# Nanobody mutations against an archaeal transposase domain

The site on this target, an IS111A/IS1328/IS1533 transposase N-terminal domain-containing protein from a Nitrososphaeria archaeon, posed a mixed chemical problem. Helical leucines and a valine lay among charged side chains and exposed backbone, so a binder had to cover a greasy surface while accommodating polar neighbors.

Target sequence: MSGVYYVDTAISVDGKKRGKNKAHTVFDGEKPFKVRKLTELEDASEIYIDSLFLELYDEVLESLRKGVKVYLLKNKRLVKKLREENGLRKSDEVDAKLLSVIPKNHFK

Starting nanobody (VHH): QVQLQESGGGLVQPGGSLRLSCAASGTIVSTRILGWYRQAPGKERELVASIFSSGRIMYAESVEGRFTISRDNVKNTLYLQMNSLKPEDTAMYYCRDLSSLSWGQGTQVTVSS

Computed backbone of the complex, before any changes:
Amino acid sequence: MSGVYYVDTAISVDGKKRGKNKAHTVFDGEKPFKVRKLTELEDASEIYIDSLFLELYDEVLESLRKGVKVYLLKNKRLVKKLREENGLRKSDEVDAKLLSVIPKNHFK
Amino acid sequence: QVQLQESGGGLVQPGGSLRLSCAASGTIVSTRILGWYRQAPGKERELVASIFSSGRIMYAESVEGRFTISRDNVKNTLYLQMNSLKPEDTAMYYCRDLSSLSWGQGTQVTVSS
Repeated sequence: MSGVYYVDTAISVDGKKRGKNKAHTVFDGEKPFKVRKLTELEDASEIYIDSLFLELYDEVLESLRKGVKVYLLKNKRLVKKLREENGLRKSDEVDAKLLSVIPKNHFK
Repeated sequence: QVQLQESGGGLVQPGGSLRLSCAASGTIVSTRILGWYRQAPGKERELVASIFSSGRIMYAESVEGRFTISRDNVKNTLYLQMNSLKPEDTAMYYCRDLSSLSWGQGTQVTVSS
């Protein structure tokens, strides 16, 4: 439904492939898509993210200032664990979708 | 194509039990990541329980200890056993296959004194 987003956060850091993985992969419950910043989710009420990096702090703070609830996965390795346990290939879309089947109490 | 059909909803008194079924076609339930979701009027659809192809099960905190998700590979059906039902469990319940993003049509559960 509108306003709830599941995000596999992706920031190009450490000089590797800079610019290639700048876009976050978002799952809105129906389809995956890309945004460059979390703040592009203008109708968001809740955003669930798998990882928080220093480069994301400004985007997260701006979202919080707008009244968006931002939830961070407690165990950032859980998505990889679920993917591997279930024989799924690594994919940003798969990882974003997996957040939607993880209950809220696994986020903080 | 994956098709899902929920059934087993109804009207029950608080403390009662229901078992929801989600019959699948076009897939084998043991190979899928499946979830039960619910949506109360005026509220967002929320995850209730998930079962992974590995057999891992996760529950929303609000239903843990009361609800049990399971699957029957012979009948190719996903179940949600709901015990100790409360009025706040009143909602339309849906099953979903994560890979195909298919939803069922939903089955209504109403818990009312």

Residues are numbered sequentially along each chain, not by an antibody scheme. All structures and binding outcomes here were computed, and none was measured. Each mutant was built on and compared with the working design, the best up to that point.

## F52L

Predicted binding was weaker with F52L. In CDR2, F52 had rested against target L82, N86 and V101. Leucine kept L82 and N86 but lost V101, suggesting that the ring's reach mattered.

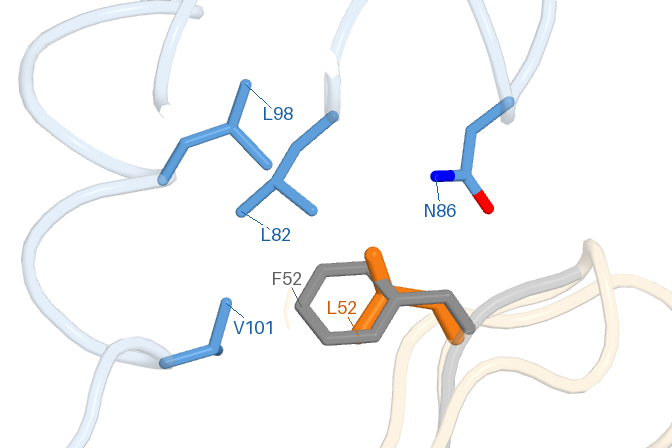
F52L beside target L82, N86 and V101, with the old side chain gray, the new one orange and target residues blue. Dashes in these pictures mark polar contacts in a single prediction; only those that persist from model to model count as bonds in the text.

## I33F and F52L

This pair brought a large predicted loss. I33, in CDR1, had shared target N86 and V101 with F52, but the mutant could not be placed reliably. A ring at 33 did not compensate for the one removed at 52.

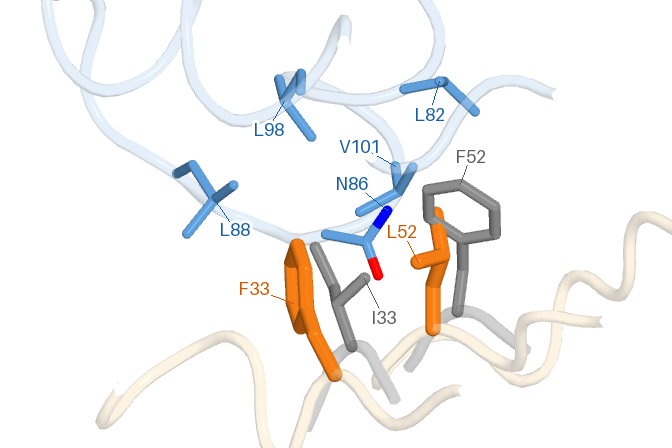
I33F and F52L near target L82, N86 and V101.

## M58F

M58F left predicted binding about the same, and was not kept. In CDR2, phenylalanine retained methionine's contacts with target L78, L82 and P103 and added H106. Losses elsewhere, including the hydrogen bond from framework Y37 to the target S100 backbone, may have offset this.

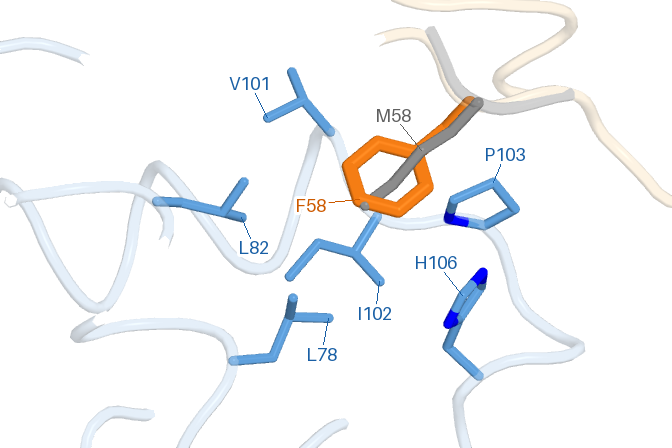
M58F near target L78, L82, P103 and H106.

## M58Y

Tyrosine here was predicted to diminish binding. It also reached target H106 but gave up L78, while binder I33 lost target N86. Since phenylalanine had been tolerated, the hydroxyl was probably a poor fit beside the leucines.

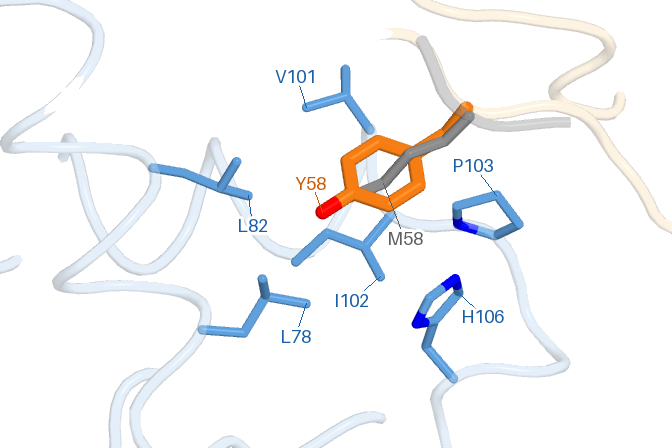
M58Y near target L78, L82, P103 and H106.

## S99D

S99D made no appreciable predicted difference and was set aside. Both serine and aspartate at this CDR3 position only grazed target K97, and the added negative charge formed no salt bridge.

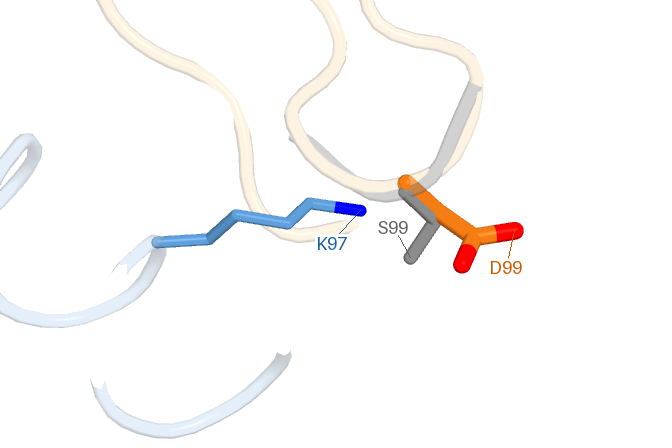
S99D beside target K97.

## R56I and S100Y

Together, R56I and S100Y were computed to be unfavorable. In CDR2, R56 had lain against target L82 and formed a salt bridge with E85, despite the like charge of nearby K81. Isoleucine merely brushed L82 and E85. Binder position 100, in CDR3, made no lasting contact either way, so the lost salt bridge and packing were the likelier cause.

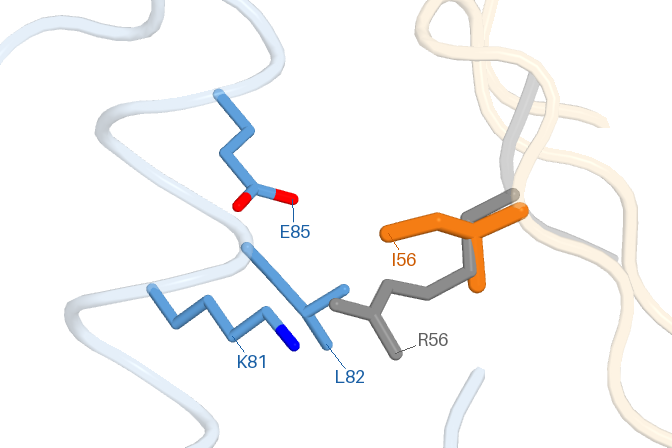
R56I near target K81, L82 and E85.

## F52Y

F52Y was predicted to destabilize the complex severely. No trustworthy binding arrangement emerged to replace phenylalanine's fit against target L82, N86 and V101. The added hydroxyl may have lacked room or a hydrogen-bond partner.

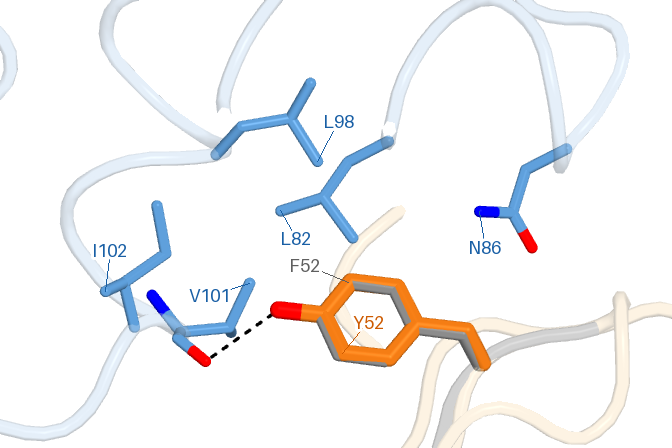
F52Y among target L82, N86 and V101.

## F52L and L98R

Predicted binding was far weaker with these mutations, and the model gave no dependable placement. Binder L98, in CDR3, had nestled against target K97, L98 and V101. Because F52L alone had cost less, arginine probably added harm by putting positive charge beside a lysine and nonpolar side chains.

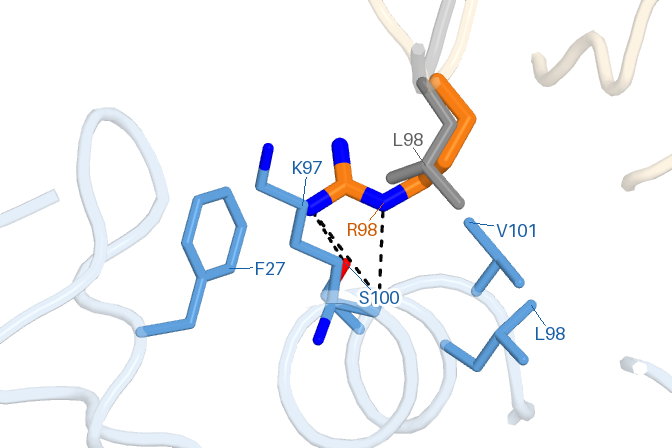
Binder L98R near target K97, L98 and V101.

## F52K and R56N

A large predicted loss followed F52K with R56N, leaving the binder's position uncertain. Lysine replaced a ring with a charge at target L82 and V101, and asparagine could not form arginine's salt bridge with target E85. Either could have contributed.

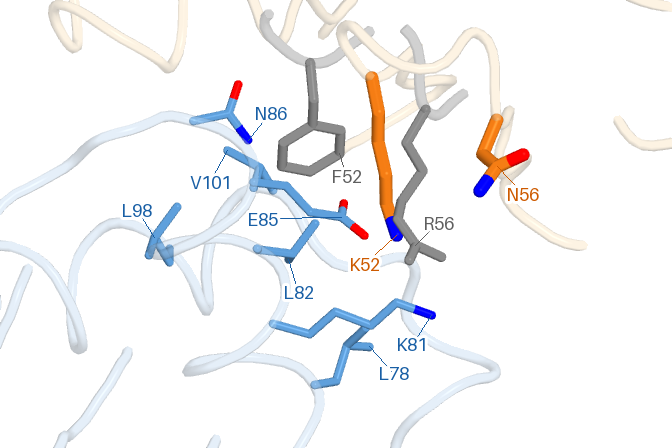
F52K and R56N near target L82, E85 and V101.

## S53R and L101G

S53R with L101G was predicted to boost binding, and this mutant became the working design. In CDR2, S53 had hydrogen-bonded to target N86. Arginine kept the bond from its own backbone, bonded to N86's backbone and lay against that residue.

In CDR3, glycine surrendered leucine's contacts with target F27 and K97 and only skimmed G29 and E30. Framework W103 now met target G29, while binder M58 shifted from target L78 and L82 toward H106. A closer grip on N86 or a resettled CDR3 could explain the gain, but neither mutation was tested alone.

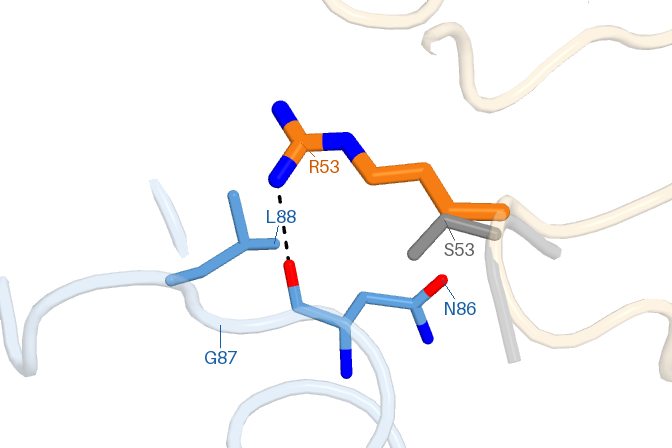
S53R beside target N86, G87 and L88.

## S54Y and Y59E

Predicted binding barely moved with this CDR2 pair, which was not adopted. Tyrosine at 54 leaned on target E85 but lacked serine's backbone hydrogen bond to N86, perhaps an even trade. Position 59 stayed at the fringe of target P103 and N105.

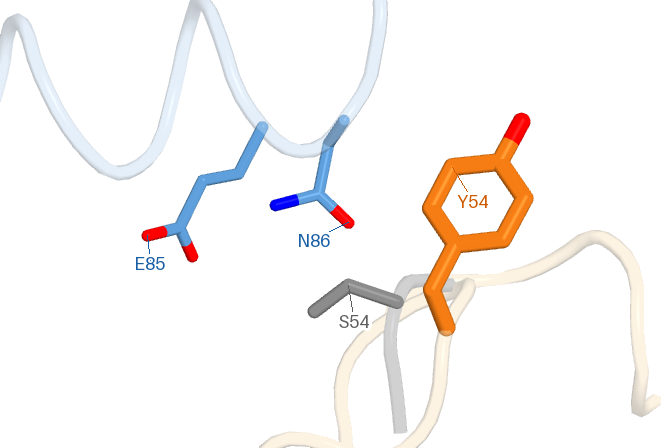
S54Y beside target E85 and N86.

## M58F and G101L

This combination was predicted to destabilize the complex. Phenylalanine added target L78 and L82 to methionine's contacts, and the restored leucine regained target F27 and K97, but binder I33 lost target N86 and V101. M58F had been neutral earlier, which cast suspicion on the leucine, although the background had changed.

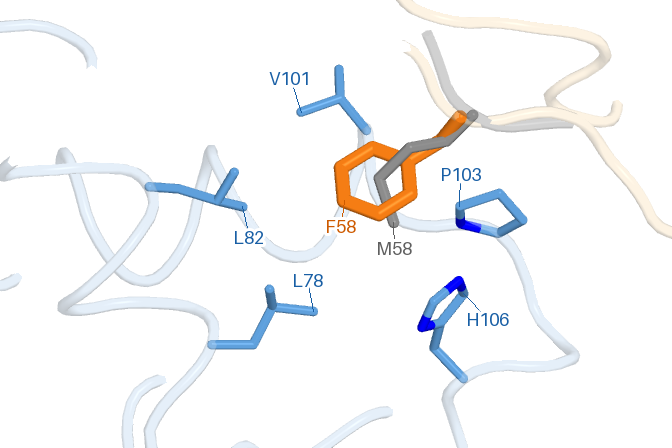
M58F near target L78, L82, P103 and H106.

## F52I and R96Q

Predicted binding was weaker for F52I with R96Q. Glutamine preserved arginine's hydrogen bond from CDR3 to the target G29 backbone. Isoleucine touched target E85 and N86 but left L82 and V101, and binder S54 lost its bond to N86. Position 52 therefore seemed the likelier source.

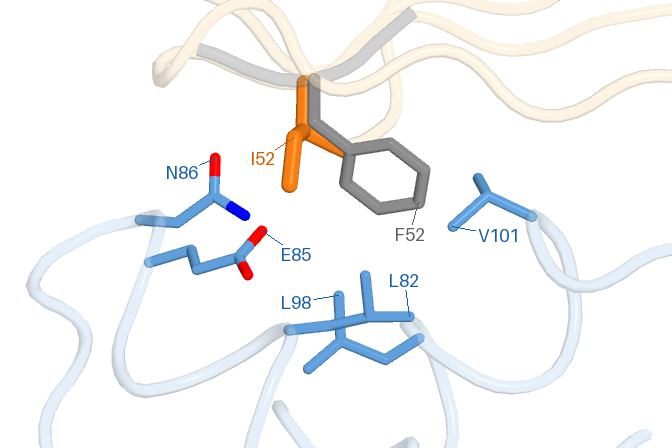
F52I near target L82, E85, N86 and V101.

## Y59I and L98E

Y59I and L98E were computed to be strongly unfavorable. Position 59 remained peripheral. Glutamate kept only target V101 from leucine's contacts, forming no salt bridge with K97, and binder Y37 lost its backbone partner, target S100. As with arginine, a charge seemed ill-suited to this nonpolar spot.

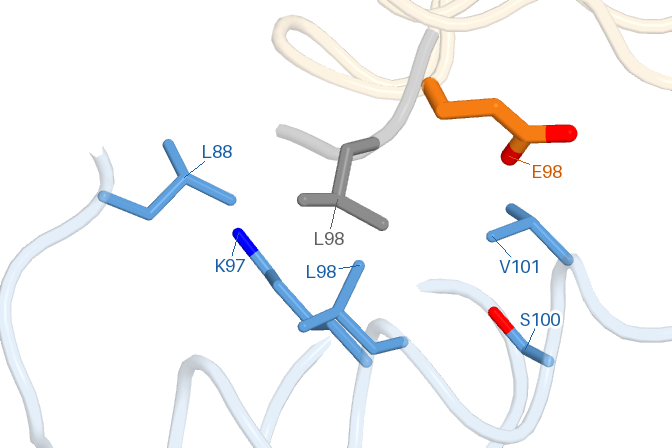
Binder L98E near target K97, L98 and V101.

## Y59F

Y59F gave a predicted loss. Both rings scarcely reached target P103 and N105, so their contacts did not explain it. Elsewhere, binder E44 lost target S45 and W103 lost target G29, hinting at an indirect shift.

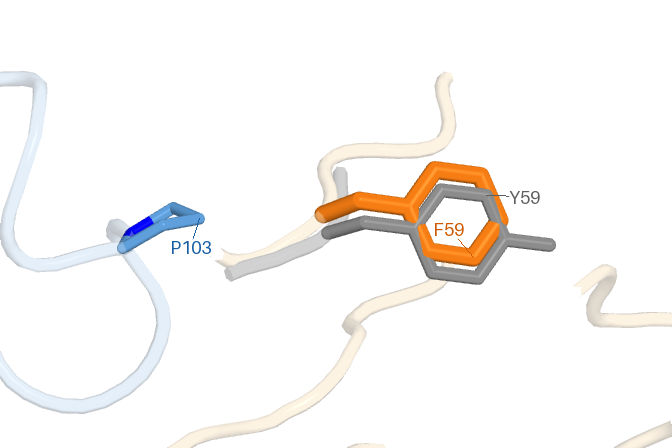
Y59F beside target P103.

## R96S

Predicted binding was stronger with R96S, which joined the working design. Serine gave up arginine's hydrogen bond to the target G29 backbone and hardly touched it. However, binder S99 gained a backbone hydrogen bond to target K97, and framework E61 met target N105. The smaller residue may have let CDR3 settle more comfortably.

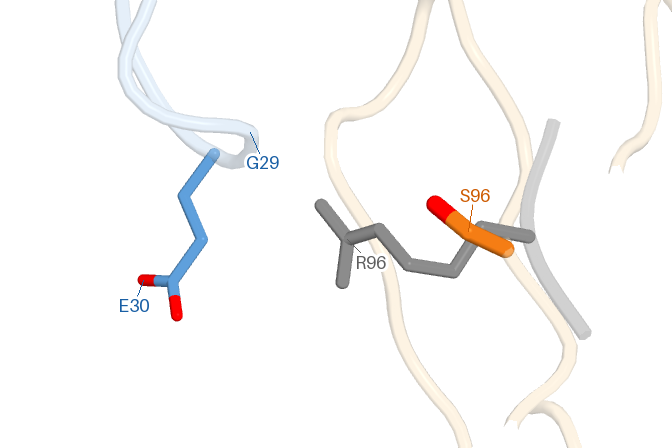
R96S near target G29 and E30.

## Y59G

Y59G was computed to be roughly neutral and was not retained. Tyrosine and glycine were both marginal to target P103. Binder M58 gained target L82 while S54 slipped off target E85, and the ring appeared dispensable in this background.

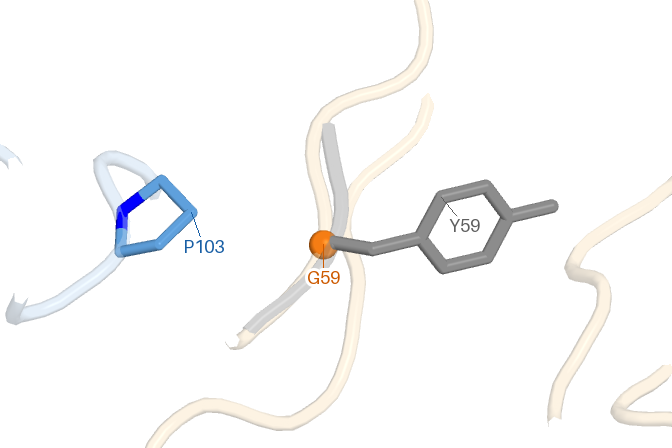
Y59G beside target P103.

## The final design

The best design overall carried S53R, R96S and L101G. Its predicted binding was far stronger than the starting nanobody's, and its interface was modelled with confidence.

Final sequence: QVQLQESGGGLVQPGGSLRLSCAASGTIVSTRILGWYRQAPGKERELVASIFRSGRIMYAESVEGRFTISRDNVKNTLYLQMNSLKPEDTAMYYCSDLSSGSWGQGTQVTVSS

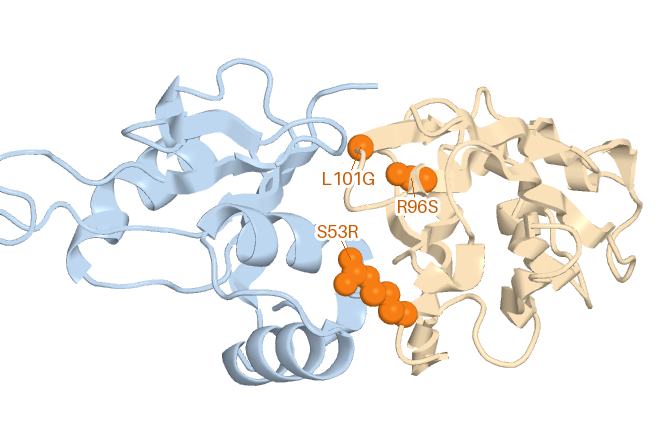
The final complex, with the target pale blue, the binder pale orange and the side chains changed from the start as orange spheres.

## What this target wants

The predictions favored a nonpolar center around target V101, covered by binder I33, L47, F52 and L98. Phenylalanine suited position 52 best, as every mutant that replaced it fared worse. Leucine suited 98, where either charge accompanied large predicted losses, though only in paired mutations. Position 58 accepted methionine or, in the starting background, phenylalanine.

Around that center, the predictions favored polar partners: R53 and S54 at target N86, R56 at target E85, and Y37 and S50 bonding to the target backbone at S100 and V101. In CDR3 they favored small residues, serine at 96 and, less certainly, glycine at 101. Changes at binder 59, 99 and 100 brought no predicted gain.

The models argued against hydroxyl-bearing rings at 52 and 58, charges in the nonpolar center, and giving up the salt bridge to target E85. They also warned against judging a side chain by its own contacts, since added packing often came with losses elsewhere.